Side-chain requirements of a minibinder against an RrF2 family transcriptional regulator

The target was an RrF2 family transcriptional regulator from an unclassified Streptomyces.

Target sequence: MRISARTDYAIRAMAELAGDQDRPLKAEDIAGRQDIPVRFLFVVLSDLRQARLVSSVRGPDGGYALTRPPEEITVADVIRAMDGPLVSVRDLKLTGLEYQGAAAPMPDVWRAVRASLRQVLEGTTLADLVRGTLPELVRERAREYNDDVRTYP

Starting binder sequence: GVTEEEAAELFVNFVYYVSYGNLEKLRKFLKKVEKMSKEEKREAYEIIKEWLREMGYDEDFIEKLRKLLQ

Modelled complex:
Amino acid sequence: MRISARTDYAIRAMAELAGDQDRPLKAEDIAGRQDIPVRFLFVVLSDLRQARLVSSVRGPDGGYALTRPPEEITVADVIRAMDGPLVSVRDLKLTGLEYQGAAAPMPDVWRAVRASLRQVLEGTTLADLVRGTLPELVRERAREYNDDVRTYP
Amino acid sequence: GVTEEEAAELFVNFVYYVSYGNLEKLRKFLKKVEKMSKEEKREAYEIIKEWLREMGYDEDFIEKLRKLLQ
């Protein structure tokens, strides 16, 4: 899985909106906090609004706000809104993917990868990000990465 | 030539049009392009193409930009 710059910016924008629920945030404020070019953030916020993850509020006190509580929006929701399915092979969905010969087991390998990504990304809410307390599964998987790095001299 | 602000406006209007079919944004884009020289169109294309690639838009998306700036 490769996360596009659009998707990375979208995750950053959504985290800022989740962390400041008192009032709508202006695009310029989000851009300043996350070091995002304002021109790029405008198209990202438009994508998020079209996906109904953010709403816009007009007026001098307006800006952007989440459409649902941060506890109800996952990192996977944001990724799917920006890039579509979490896993694809040559722009094909995993449904009906077939390989021949020695490669015949590959569809199950890809399905296992997708299942693993879903456990982490669908298990992590924007509220988890703002609080800095990730789900136990996510912390365990992060510890496994750190253990692997320490194992190699 | 083309300023960063002019390129940014073209970029945003172009993306809104292609991504969502926003005809008002297409009209604003074309109205500005109409006033541009051939050299300014080429310059805008190079700037916005690099921004589209940076953002992760594919080459089919970028090809639509080239056609609109001909």

All structures and outcomes described here were computed predictions, and none was measured in a laboratory.

Trial 1 made the mutation F11→H in helix 1 of the binder, and the variant ranked far lower than the starting design, which served as the parent sequence. F11 had rested against R39, F40 and V43 of the target, whereas with H11 the binder could not be placed reliably. Histidine keeps a flat ring but is smaller and more polar, so it was probably a poor partner for a surface made of a phenyl ring, a valine and the aliphatic stem of an arginine.

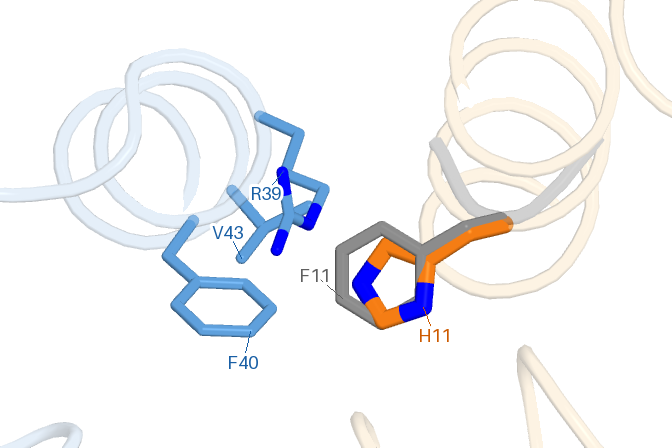
The binder mutation F11→H, overlaid on the parent pose, with the old side chain in gray, the new one in orange and target residues R39, F40 and V43 in blue. Dashes in these pictures mark polar contacts in a single prediction; the discussion ignores those that don't recur across predictions.

In trial 2, E4→W + F11→A gave a large predicted loss. In the parent sequence, binder E4 formed a salt bridge with target R39, and F11 covered the adjoining nonpolar patch. The variant had no dependable binding mode. Tryptophan cannot supply the negative charge, and alanine leaves most of the ring's space empty, but the pair could not show how much each mutation cost.

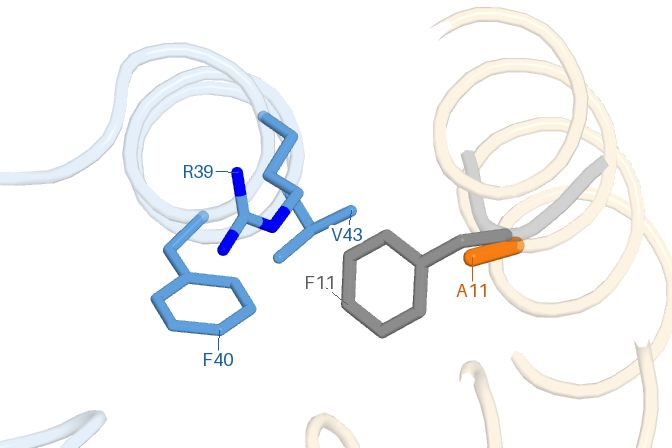
F11→A superimposed on the parent pose, with target R39, F40 and V43.

Trial 3, Y16→W, was predicted to be severely damaging. Binder Y16, further along helix 1, had lain against target V43 and S46, and with tryptophan there the arrangement of the complex became uncertain. The broader indole ring may have been too bulky to fit against the target helix, although no reliable structure was available to confirm a clash.

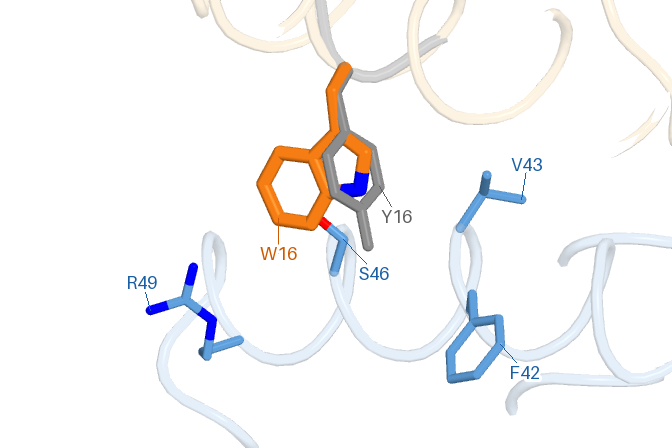
Y16→W overlaid on the parent pose, beside target F42, V43, S46 and R49.

Trial 4 introduced F11→L, which ranked far below the parent sequence. The packing of binder F11 on target R39, F40 and V43 gave way to a poorly defined complex. Because leucine is also hydrophobic, the result suggested that nonpolar character alone was insufficient, and that the reach or flat face of the phenyl ring mattered.

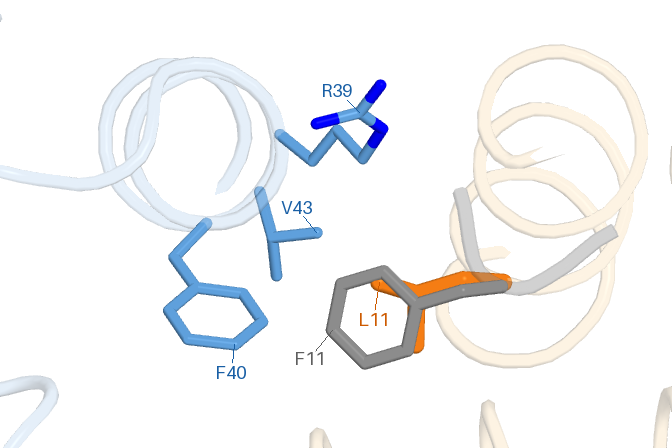
F11→L with target residues R39, F40 and V43.

The mutation in trial 5, V15→L, was predicted to destabilize the complex strongly. Binder V15 sat one helical turn from F11 and touched target V43, while the leucine variant found no convincing position on the target. Leucine is only a methylene group larger, but it branches further from the backbone, and a closely packed site may have had no room for that shape.

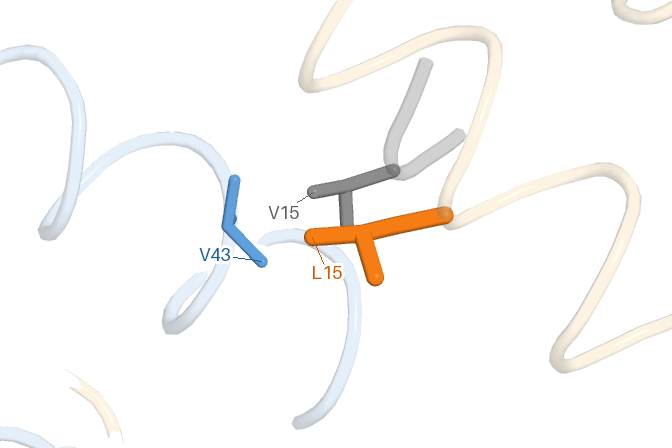
V15→L with target residue V43.

Trial 6 combined E54→Q + Y57→D, and the outcome was a large predicted loss. Binder E54, in helix 3, had leaned on target F40, and Y57, in the following loop, on target R6. The variant's placement was too uncertain for new contacts to be assigned. An aspartate might have been expected to pair with the arginine, but there was no evidence that it did, and the effects of the two mutations could not be separated.

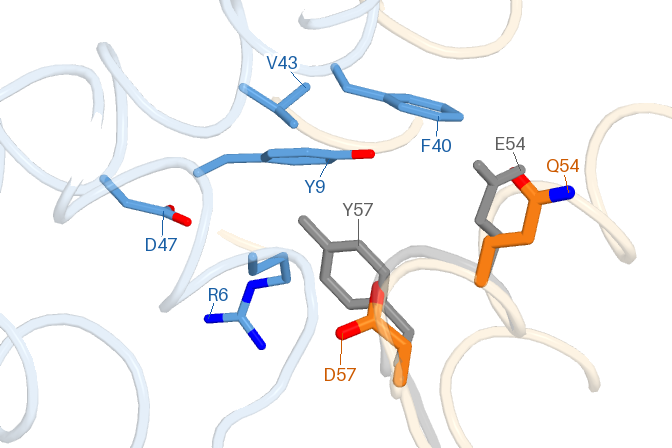
E54→Q + Y57→D laid onto the parent pose, with target R6, Y9, F40, V43 and D47.

With E4→L + F11→V, trial 7 ranked far lower than the parent sequence. The binder gave up both the carboxylate that paired with target R39 and the ring that covered R39, F40 and V43, and no trustworthy complex emerged. Either mutation could have been responsible, though the result agreed with the earlier losses on replacing F11.

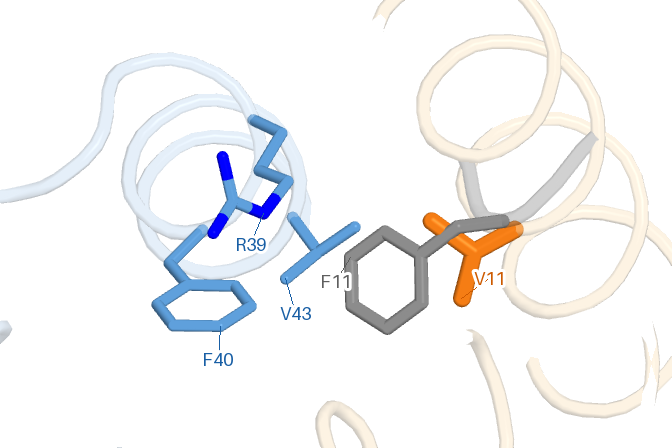
F11→V superimposed on the parent pose, with target R39, F40 and V43.

Trial 8 tested E4→Q alone, and it was predicted to be highly damaging. Glutamine has nearly the shape of glutamate and can still form hydrogen bonds, but it cannot reproduce the salt bridge from binder E4 to target R39. The variant had no well-defined pose, which suggested that the charge itself helped to hold the start of helix 1 on the target.

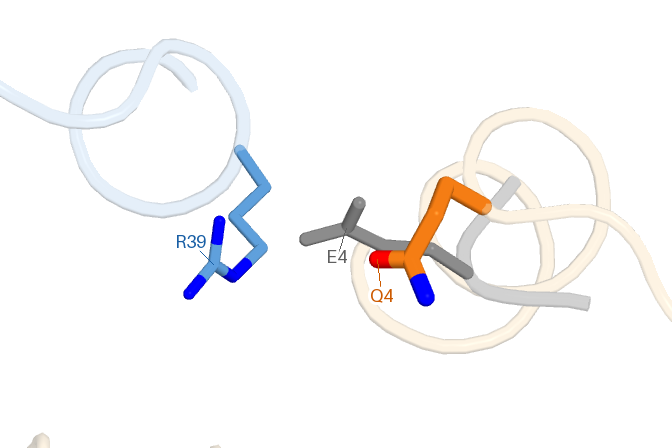
E4→Q with target residue R39.

In trial 9, Y57→A produced a large predicted loss. The tyrosine in the binder loop had packed against target R6, and once it was cut back to a methyl group the binder's position became unreliable. Aromatic rings often lie favorably along arginine side chains, and losing that contact would account for this result and perhaps for part of the loss in trial 6.

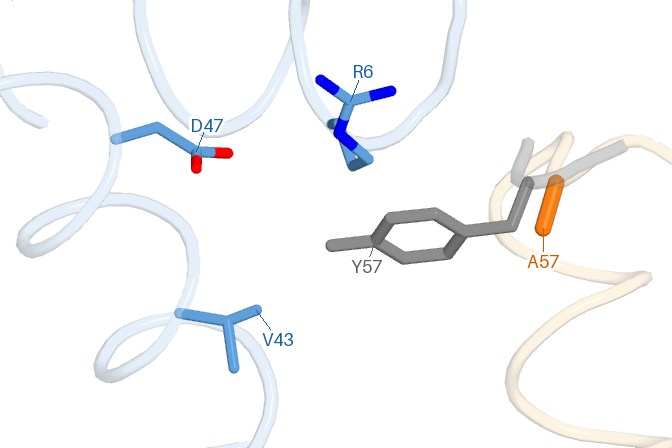
Y57→A overlaid on the parent pose, with target R6, V43 and D47.

Trial 10 made the mutation Y20→H, which ranked higher and was carried forward as the new parent sequence. At the end of binder helix 1, Y20 had touched target S46, D47 and Q50 and had hydrogen bonded to both the side chain and the backbone of D47. H20 kept the side-chain hydrogen bond and the packing on D47 and Q50. Elsewhere, the backbone of binder G56 gained a hydrogen bond to target R6. The smaller polar ring may have satisfied D47 while letting the binder settle better as a whole, since the local contacts alone did not explain the gain.

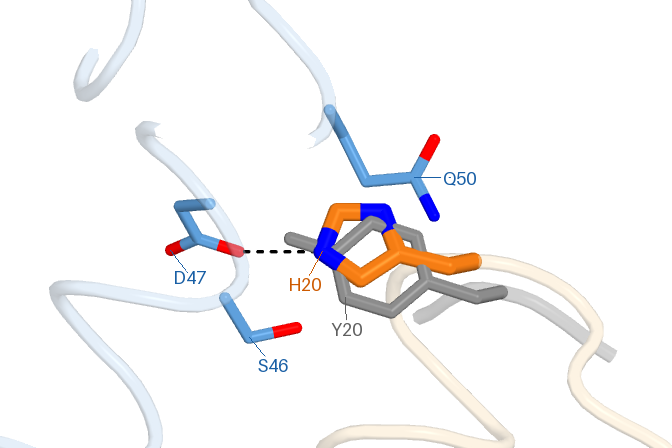
Y20→H with target residues S46, D47 and Q50.

Trial 11 added A8→S + L23→Q, a pair that was predicted to be advantageous, and both mutations entered the parent sequence. Binder S8, in helix 1, lay against target R39 just as alanine had, and position 23, in helix 2, made no lasting contact with the target before or after. A small polar residue may suit the neighborhood of an arginine, and glutamine may suit a site open to solvent. The contacts offered no clear explanation, however, and neither mutation could be credited alone.

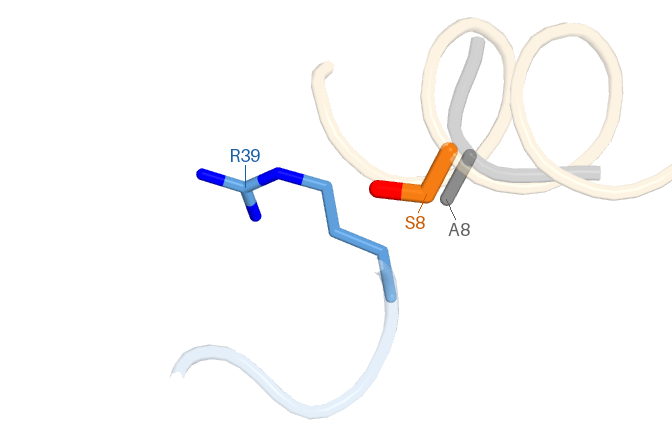
A8→S with target residue R39.

In trial 12, Y16→I brought a predicted gain and was likewise retained. In the parent sequence, binder Y16 had packed on target V43 and S46 and donated a hydrogen bond to the backbone of F42. I16 kept only the contact with S46, so the tyrosine's other interactions were evidently dispensable. Taken with the loss on introducing tryptophan, this suggested that a compact hydrophobic side chain fitted against the target helix more comfortably than a large ring.

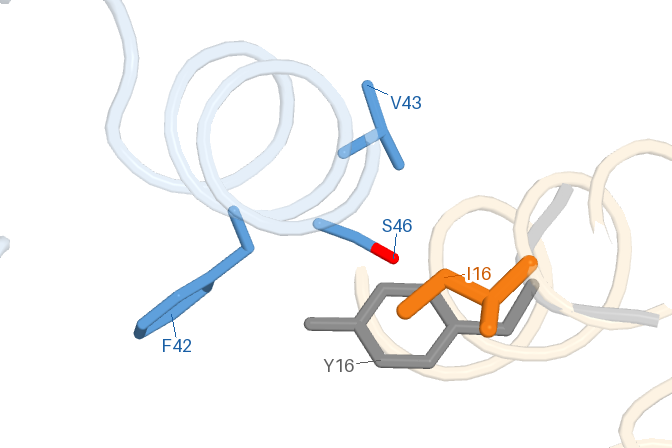
Y16→I with target residues F42, V43 and S46.

Trial 13 repeated F11→L in the updated parent sequence, where it was predicted to destabilize the complex greatly. This time the variant's contacts could be examined. Binder L11 still touched target R39 and F40 but no longer reached V43. Binder V12 also lost its contact with V43, while binder M55 left target Y9 and picked up V43. The leucine appeared to leave a gap that disturbed the packing of both helices, and the gains made at other positions did not compensate for it.

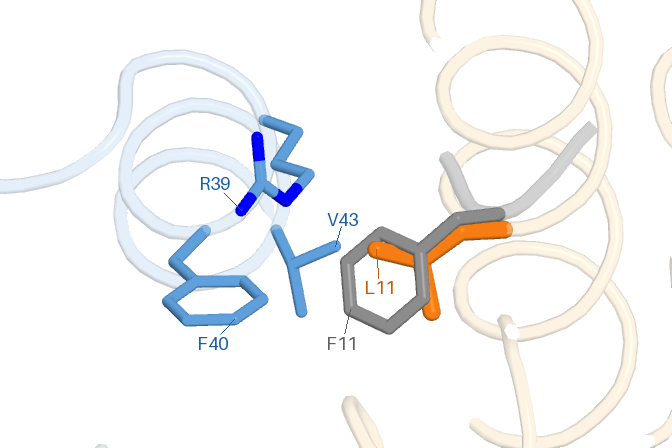
F11→L in trial 13, with target R39, F40 and V43.

The mutation in trial 14, S19→R, was predicted to be tolerated but gave no advantage, so it was not kept. Binder S19, in helix 1, had only grazed target D47. The arginine formed a salt bridge with D47 and a hydrogen bond to the backbone of target M82, but it also brought its positive charge close to target R6. That repulsion, together with the cost of ordering a long side chain, may have cancelled the benefit of the new bonds.

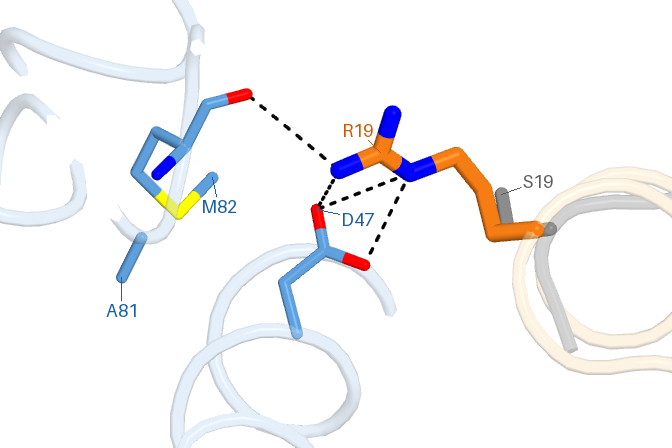
S19→R with target residues D47, A81 and M82.

Trial 15, S19→R + N22→D, ranked about level with the parent sequence, which remained in place. Binder R19 again paired with target D47 and approached target R6, though the hydrogen bond to M82 was absent. Position 22, in a binder loop, did not engage the target consistently as either asparagine or aspartate. The added negative charge therefore did not turn the arginine into an advantage.

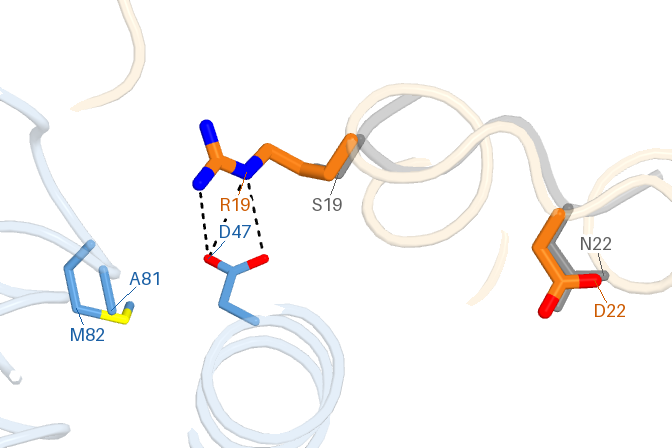
S19→R + N22→D with target residues D47, A81 and M82.

In trial 16, E6→Q left the ranking essentially unchanged and was not adopted. Although binder position 6 belonged to helix 1, neither side chain made a persistent contact with the target. The same substitution had been very costly at binder position 4, which suggested that the earlier loss reflected a specific salt bridge more than the binder's net charge.

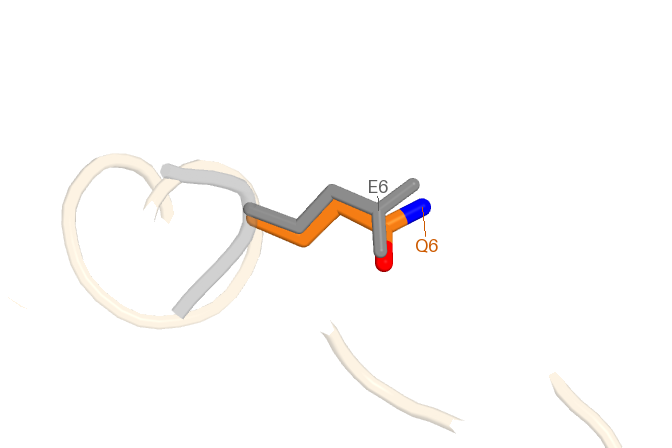
E6→Q in the binder, with no target residue near enough to be drawn.

Trial 17 tested E43→Q, with neither a predicted gain nor a predicted loss, and the parent sequence was kept. This residue of binder helix 3 had no regular partner on the target in either form, so removing its charge presumably left the interface as it was.

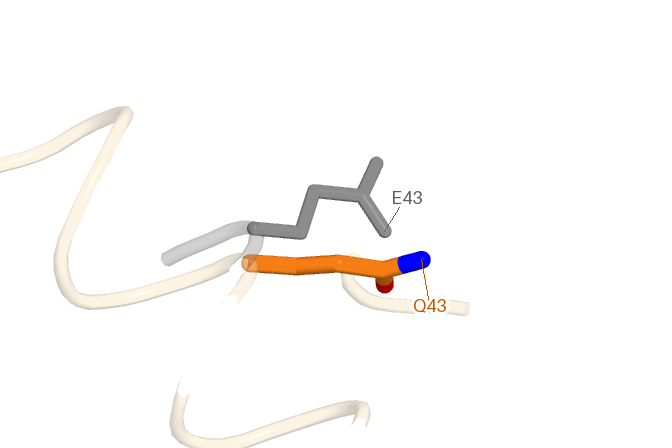
E43→Q in the binder, with no target residue within drawing range.

In trial 18, K32→L + I62→V was predicted to be neutral and was not carried forward. The positions lay in binder helices 2 and 4, and neither held a contact with the target before or after mutation. Exchanging a charge for a nonpolar group at one site and removing a methyl group at the other apparently had little net effect on the binding face.

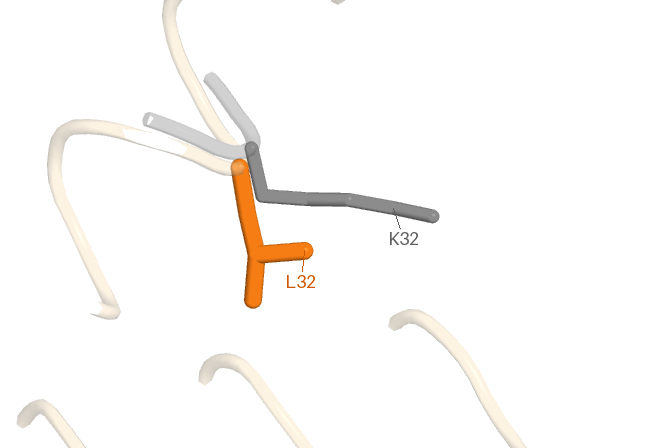
K32→L in the binder, with no target residue close enough to show.

Trial 19 introduced E50→G + I62→V, which ranked about the same as the parent sequence and did not replace it. Neither binder position made sustained contact with the target, with the old residues or the new. Glycine usually weakens a helix, and here it sat in helix 3 beside the interface residue W51, but no such cost was evident in the prediction for this pair.

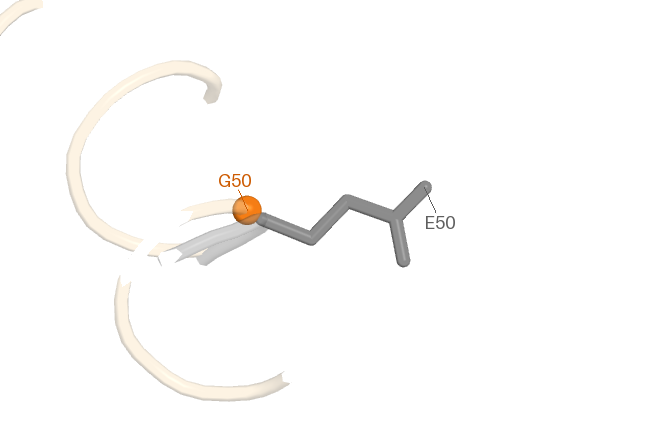
E50→G in the binder, with no target residue near enough to appear.

The best design overall was the one produced in trial 12. It carried A8→S + Y16→I + Y20→H + L23→Q, ranked far higher than the starting design and had a confidently predicted interface.

Final binder sequence: GVTEEEASELFVNFVIYVSHGNQEKLRKFLKKVEKMSKEEKREAYEIIKEWLREMGYDEDFIEKLRKLLQ

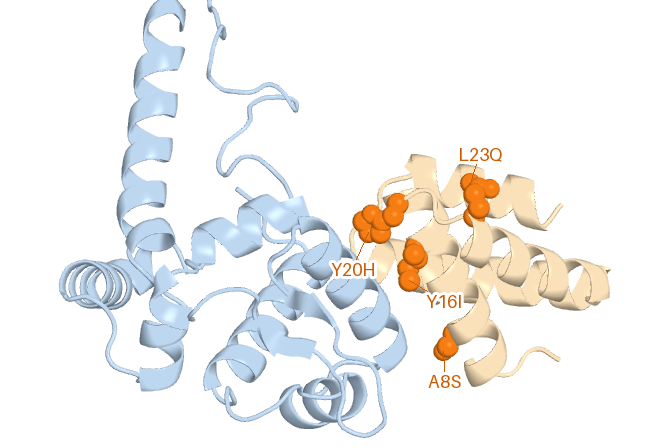
The whole final complex, with the target in pale blue, the binder in pale orange and the side chains that differ from the start as orange spheres.

Taken together, the predictions favored a binder that covered target R39, F40 and V43 with closely fitting side chains. Binder position 11 was central and called for phenylalanine, since histidine and leucine each gave large predicted losses, as did pairs containing alanine or valine. Position 4 called for a negative charge to pair with target R39, and position 15 for valine over leucine against target V43. Around them, binder S8 touched R39, V12 packed on R39, F42 and V43, W51 on R39 and F40, and E54 on F40, although none of these was tested alone. Binder M55 lay against target R6, Y9 and F40, and the backbones of M55 and G56 hydrogen bonded to R6. At binder position 57, the predictions favored keeping the tyrosine ring against that same arginine.

Near target S46, D47 and Q50, the predictions favored side chains smaller than the original tyrosines: a compact hydrophobic isoleucine at binder position 16, and a histidine at position 20 that still hydrogen bonded to D47. They gave no reward for an extra salt bridge to D47 that placed a positive charge near target R6, and mutations made solely outside the interface left the ranking about where it was. The changes to avoid, on this computed evidence, were shrinking the binder's rings at positions 11 and 57, neutralizing position 4, and adding bulk at positions 15 and 16.